Q: The target is 7,8-dihydroneopterin aldolase from a Chitinophagaceae bacterium.

Target sequence: MLTISLEDMKFHSGHGIYPEEKVIGNDFIVDISVSIEDKVPVDHLSQTVDYEKVYDTLSEEMGKVTPMLETLAYSCISKIKEDFPQSKTIKIKISKLHPPMPGEVGKSTITLDKTFDN

Starting nanobody, numbered sequentially rather than by an antibody scheme: EVQLVESGGGLVQAGDSLRLSCTASGRTSGIIAMAWFRQAPGKEREFVSVIRLRRGIADYADSVRGRFSISADSAKNTVYLQMNSLKPEDTAVYYCAVTEWYYFGGWSYPENYEHWGQGTQVTVSS

A model of the two together, with the target as the first chain:
């Protein structure tokens, strides 16, 4: 099993349920891991997961302001699976920094881990 | 931390060219865009140009489009601003700025940049 990960992807976006979040925005950190079946040799980009395509797809989805982070996570995984149909697992973590809630909370995080029968 | 050092400013005559450079050092691996802003005396800091480093995508303020060109050398963490056909109106302190955050359409806003250089003076005489 070959796993390819992008970590600490930083986006400023308006995701959230409060109207002021859409205007001012919040800081988000995204981590993603994509696992495929390892076939040797891997000597062509089409035989593996392209980091640049993963980033492009995630940046597009992060630009679509979404009230619920769970919905955003599902959308991101769905688009990545579409780009890389050979994916066996896709795990995404989306953290909202300094979320608008009572108390001192550094971040709130949603994690979605999907396994696929190919 | 990130430090930015600008260079290449000076006194020139209208119609001349200058090339500014800005080198980032320190924790630079997360920088996704580098920009130039300028501030003339008594005026607000104004957007000049930005380059998004991953794909080399550049954008410009209308007042400099066609005269200024931004480029980057990612191996050196350096951005350049080639300023051609300079006018007295281009006289300002030029600031380099960087961000680690991806902004959807907000690249021209100074508040979206976390680290700033000290500035380099460009003076264009008639």
């Amino acid at each position: 099993m070959l796993t390819i990960s992008l970590e600490d992807m930083k986006f400023h976006s308006g995701h959230g349920i409060y109207p002021e979040e859409k205007v001012i925005g919040n800081d988000f950190i995204v981590d993603i891991s994509v696992s495929i079946e390892d076939k040797v040799p891997v000597d062509h980009l089409s035989q593996t997961v392209d980091y640049e395509k993963v980033y492009d797809t995630l940046s597009e989805e992060m630009g679509k302001v979404t009230p619920m982070l769970e919905t955003l996570a599902y959308s991101c995984i769905s688009k990545i699976k579409e780009d890389f149909p050979q994916s066996k697992t896709i795990k995404i973590k989306i953290s909202k920094l300094h979320p608008p809630m009572p108390g001192e909370v550094g971040k709130s995080t949603i994690t979605l881990d999907k396994t696929f029968d190919n | 931390e990130v430090q930015l050092v600008e260079s290449g400013g000076g006194l020139v005559q209208a119609g001349d060219s200058l090339r500014l450079s800005c080198t980032a050092s320190g924790r630079t691996s997360g920088i996704i865009a580098m920009a130039w802003f300028r501030q003339a005396p008594g005026k607000e800091r104004e957007f000049v140009s930005v380059i998004r480093l991953r794909r080399g995508i550049a954008d410009y303020a209308d007042s400099v489009r066609g005269r200024f060109s931004i480029s980057a050398d990612s191996a050196k963490n350096t951005v350049y601003l080639q300023m051609n056909s300079l006018k007295p109106e281009d006289t300002a302190v030029y600031y380099c700025a960087v961000t680690e955050w991806y902004y959807f359409g907000g690249w021209s806003y100074p508040e979206n940049y976390e680290h700033w250089g000290q500035g380099t003076q460009v003076t264009v005489s008639s």

A: Every structure and binding outcome here is a computed prediction, not an assay result.

Q: In which direction do R to E at position 52 and R to K at position 55 shift the binder's predicted affinity?

A: Upward; affinity likely rises, and this variant becomes the current lead. Both positions lie in CDR2. Binder position 52 has no lasting target contact before or after, and K55 only grazes target D56, where arginine forms a salt bridge. The contacts don't explain the gain.

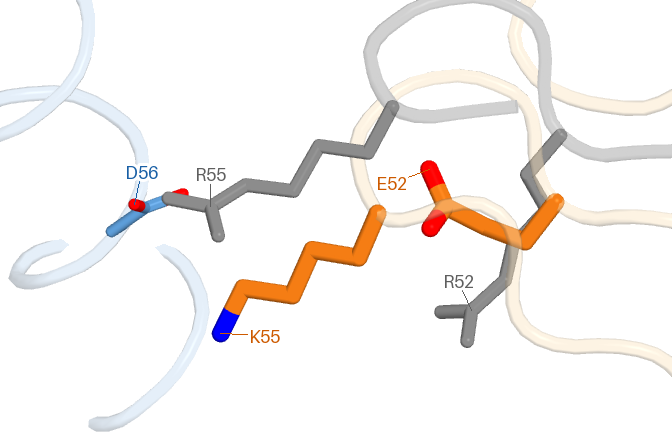
R to K at position 55 and R to E at position 52, with target D56; old side chains are gray, new ones orange and target residues blue. Here and below, any dashes link polar atoms that lie close in one sampled model; the description keeps to bonds found in a majority of the models.

Q: Is a variant with R to W at position 54 and F to V at position 104 predicted to bind more weakly than the current lead, or more strongly?

A: Much more weakly, most likely, and no reliable pose emerges. In the lead, binder R54 bonds to the backbone of target E52, rests against Y55 and pairs with D56. Binder F104, in CDR3, nestles among target F11, H12, S13, S59, M62 and G63. Tryptophan lacks the charge, and valine probably underfills that hollow.

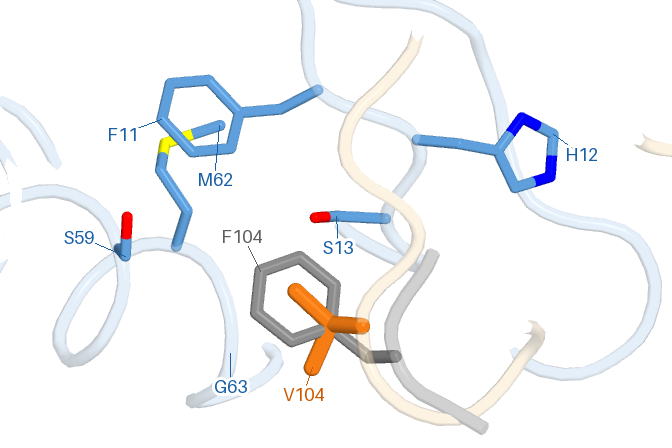
F to V at position 104, with target F11, H12, S13, S59, M62 and G63.

Q: Do R to V at position 54 and Y to T at position 102 reduce the computed affinity?

A: Yes, predicted affinity falls. Binder V54 still touches target Y55 but loses the bonds to E52 and D56. In CDR3, T102 keeps the backbone hydrogen bonds to target K10 and H12 and adds a hydrogen bond to Y55, which may not make up for the missing salt bridge.

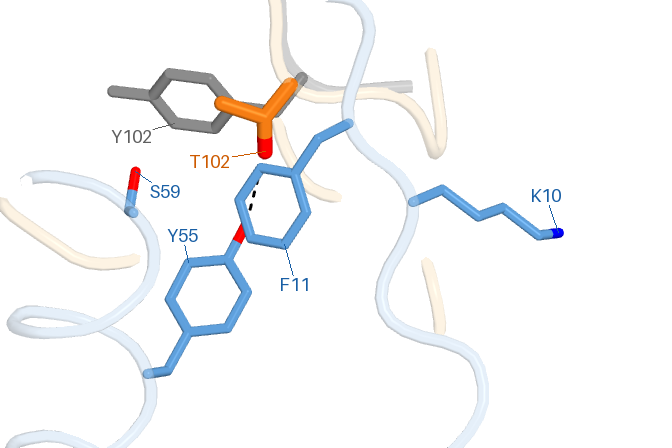
Y to T at position 102, with target K10, F11, Y55 and S59.

Q: Any expected binding benefit from Y to V at position 102 and P to E at position 110?

A: Yes, a predicted benefit, and both pass into the current lead. Like tyrosine, binder V102 pairs its backbone with target K10 and H12 and leans on F11. Valine favors extended backbones, which might suit this pairing. Position 110, also in CDR3, stays off the target, and neither replacement can be credited alone.

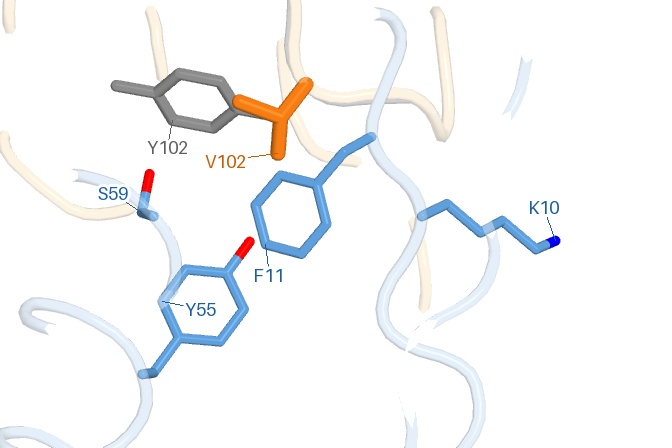
Y to V at position 102, with target K10, F11, Y55 and S59.

Q: Which way does modelled affinity move with K to G at position 55 and Y to R at position 103?

A: Downward; it likely drops. In the current lead, binder K55 forms a salt bridge with target D56, which glycine cannot make. R103 lies against target H12 as tyrosine does, though perhaps less snugly than a ring.

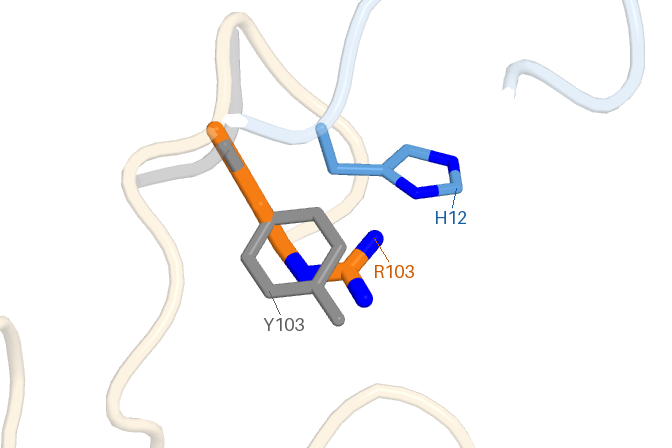
Y to R at position 103, with target H12.

Q: Is predicted binding weaker or stronger with K to G at position 55 and V to Y at position 102?

A: Far weaker, most likely. The lysine's bridge to target D56 goes again, although binder R54 gains contact with target E52. Y102 keeps valine's contacts, so these don't explain the size of the drop.

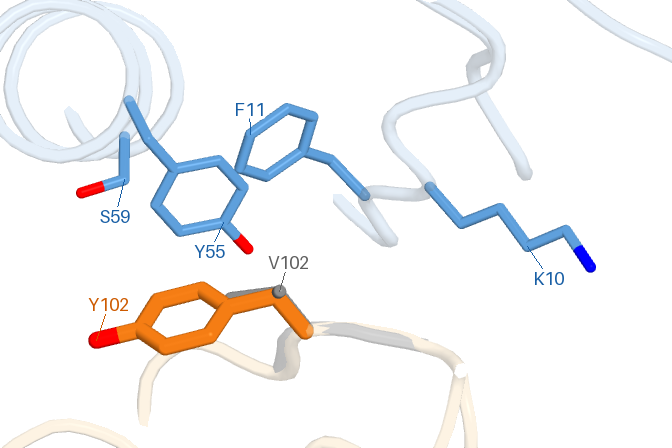
V to Y at position 102, with target K10, F11, Y55 and S59.

Q: Do R to L at position 54 and V to Y at position 102 lower the expected affinity?

A: Yes, sharply in the prediction. Leucine stays against target Y55 but gives up the salt bridges to E52 and D56. Binder Y102 additionally reaches target S59, and binder I32 meets target Y55. Extra packing seems a poor substitute for charge beside this acidic helix.

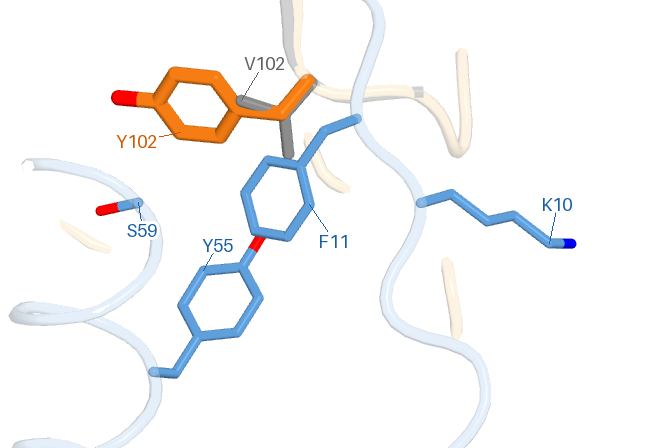
V to Y at position 102, with target K10, F11, Y55 and S59.

Q: Is there any gain from K to F at position 55 and F to L at position 104?

A: None. The pair is a large predicted liability, with no dependable pose. Phenylalanine cannot replace the lysine's salt bridge to target D56, and leucine, though hydrophobic, may fit the hollow by target F11 and M62 less well than a flat ring.

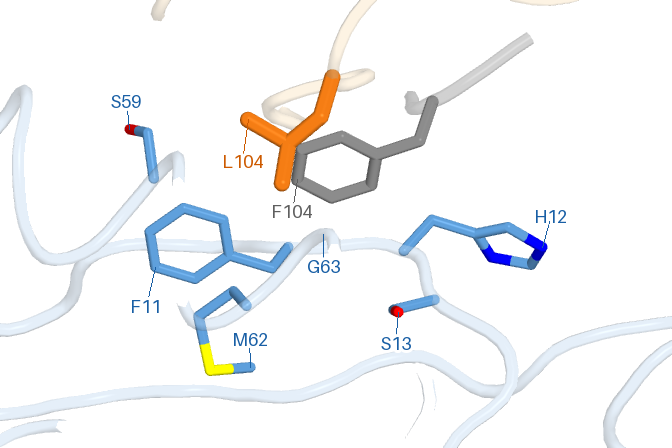
F to L at position 104, with target F11, H12, S13, S59, M62 and G63.

Q: How do V to S at position 102 and Y to N at position 103 shift the computed affinity?

A: Steeply downward, in all likelihood, and the binder cannot be placed with confidence. The lead's V102 and Y103 cover target F11 and H12. Small polar side chains would bury less surface and might loosen the backbone pairing there.

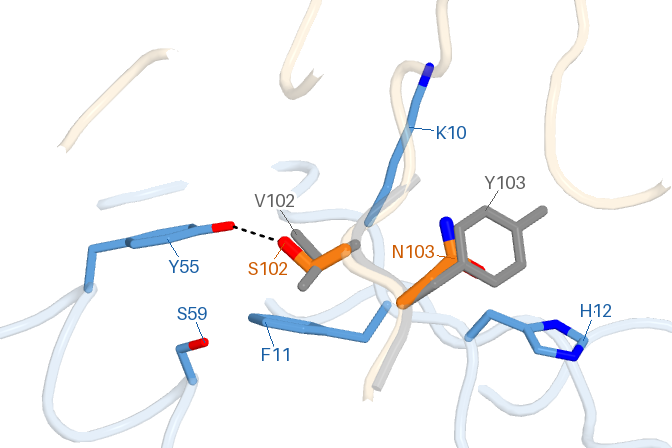
V to S at position 102 and Y to N at position 103, with target K10, F11, H12, Y55 and S59.

Q: Are I to L at position 32 and Y to N at position 103 expected to weaken binding or strengthen it?

A: Weaken it greatly, most likely. Binder position 32, in CDR1, only brushes target Y55 either way. N103 still touches target H12, so no contact disappears. Losing the ring may matter, but the leucine could contribute too.

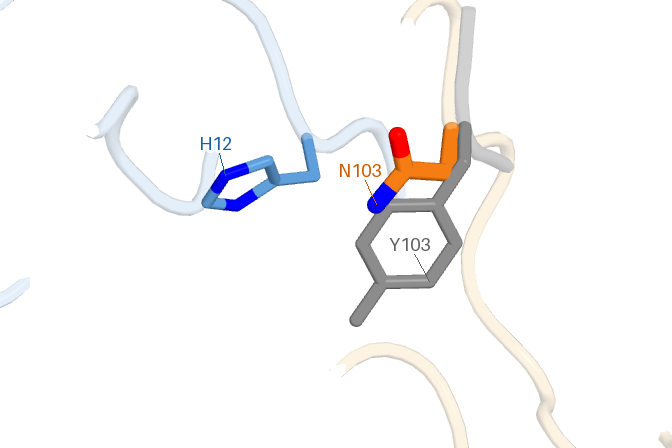
Y to N at position 103, with target H12.

Q: Do E to L at position 100 and Y to F at position 103 cost any modelled affinity?

A: Yes, it is predicted to decline. Binder E100, in CDR3, forms a salt bridge with target K10, which leucine merely skims. F103 keeps a ring on target H12. The lost charge pair is the likelier cause, though the missing hydroxyl isn't tested separately.

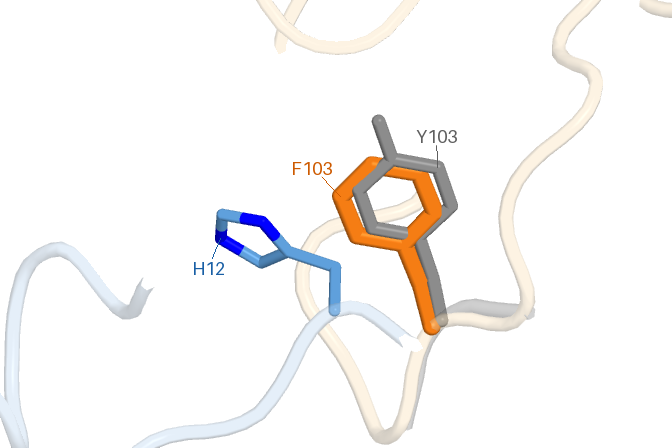
Y to F at position 103, with target H12.

Q: Any benefit from R to S at position 54 and Y to V at position 103?

A: None; the predicted loss is large, and the pose is uncertain. Serine is too short and lacks the charge to bridge target E52 and D56, while valine offers no ring to target H12.

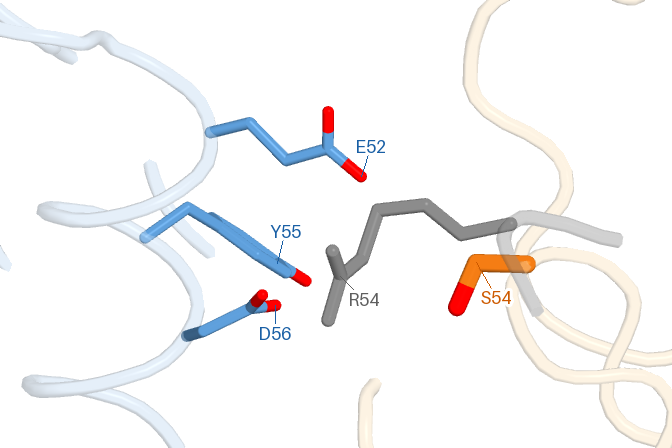
R to S at position 54, with target E52, Y55 and D56.

Q: Where does predicted affinity go with Y to R at position 109 and Y to F at position 113?

A: Upward; it likely rises, and the current lead takes on both. Neither CDR3 position holds a target contact before or after, and binder W101 loses its contact with target I29. An effect on loop shape is possible, but the contacts give no explanation.

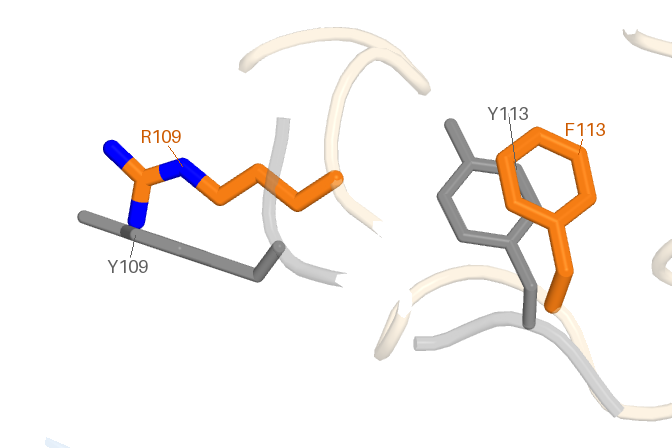
Y to R at position 109 and Y to F at position 113, with no target residue close enough to draw.

Q: Is a variant with R to D at position 54 and W to E at position 101 predicted to bind more weakly or more strongly?

A: Far more weakly, most likely, with no trustworthy pose. Aspartate would put negative charge beside target E52 and D56. The lead's W101 spreads over target K10, F11, D27 and L97, and glutamate would give up that broad packing while possibly repelling D27.

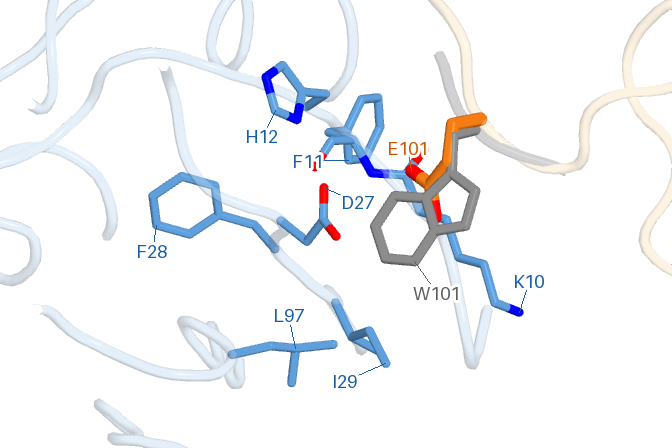
W to E at position 101, laid onto the earlier design's pose, with target K10, F11, H12, D27, F28, I29 and L97.

Q: Do V to Q at position 102 and F to T at position 104 reduce the computed affinity?

A: Yes, a reduction is predicted. Binder Q102 keeps the backbone pairing and adds a hydrogen bond to target Y55. T104 hydrogen-bonds to target H12 and S13 and still touches M62 and G63, but leaves F11. Binder W101 trades target L97 for I29. The new polar bonds probably don't repay the lost aromatic packing.

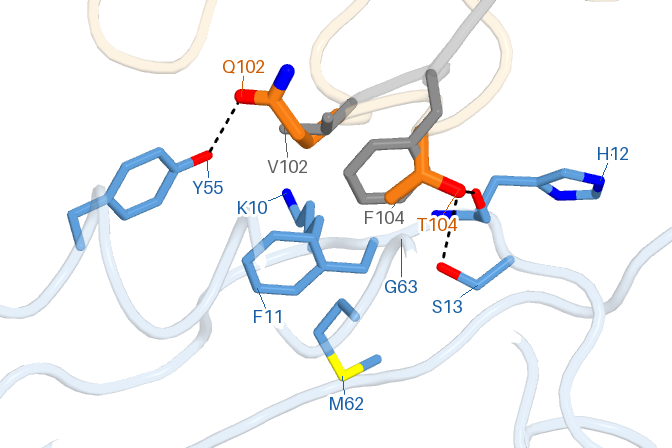
F to T at position 104 and V to Q at position 102, with target K10, F11, H12, S13, Y55, M62 and G63.

Q: Which design comes out best overall?

A: The lead carrying binder E52, K55, V102, R109, E110 and F113. Its predicted binding is far better than the starting nanobody's, and its interface is modelled with confidence.

Its sequence: EVQLVESGGGLVQAGDSLRLSCTASGRTSGIIAMAWFRQAPGKEREFVSVIELRKGIADYADSVRGRFSISADSAKNTVYLQMNSLKPEDTAVYYCAVTEWVYFGGWSREENFEHWGQGTQVTVSS

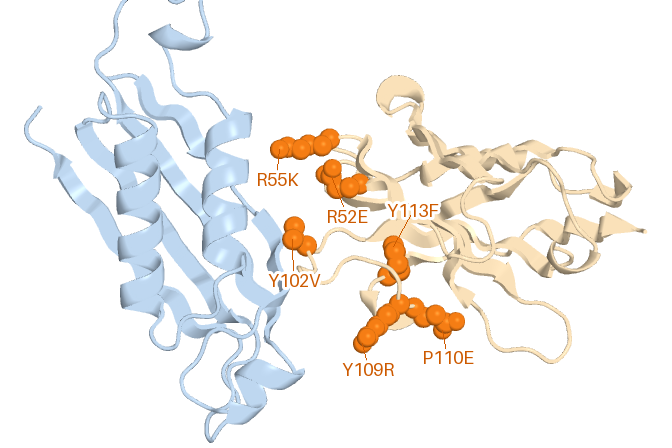
The whole final complex, with the target pale blue, the binder pale orange and side chains that differ from the start as orange spheres.

Q: What does this target want from a binder?

A: The predictions favor positive charge in CDR2 facing the acidic helix: arginine at 54 for target E52, Y55 and D56, and lysine at 55 for D56. Along the target's strand, they favor a CDR3 with glutamate at 100 for K10, tryptophan at 101 over K10, F11, D27 and L97, and valine at 102 pairing its backbone with K10 and H12. Tyrosine at 103 covers target H12, and phenylalanine at 104 fills the hollow by F11, S13, M62 and G63.

They disfavor removing or reversing those charges, shrinking those rings, and trading hydrophobic packing for extra hydrogen bonds. Since replacements always come in pairs, each single-position preference remains an inference.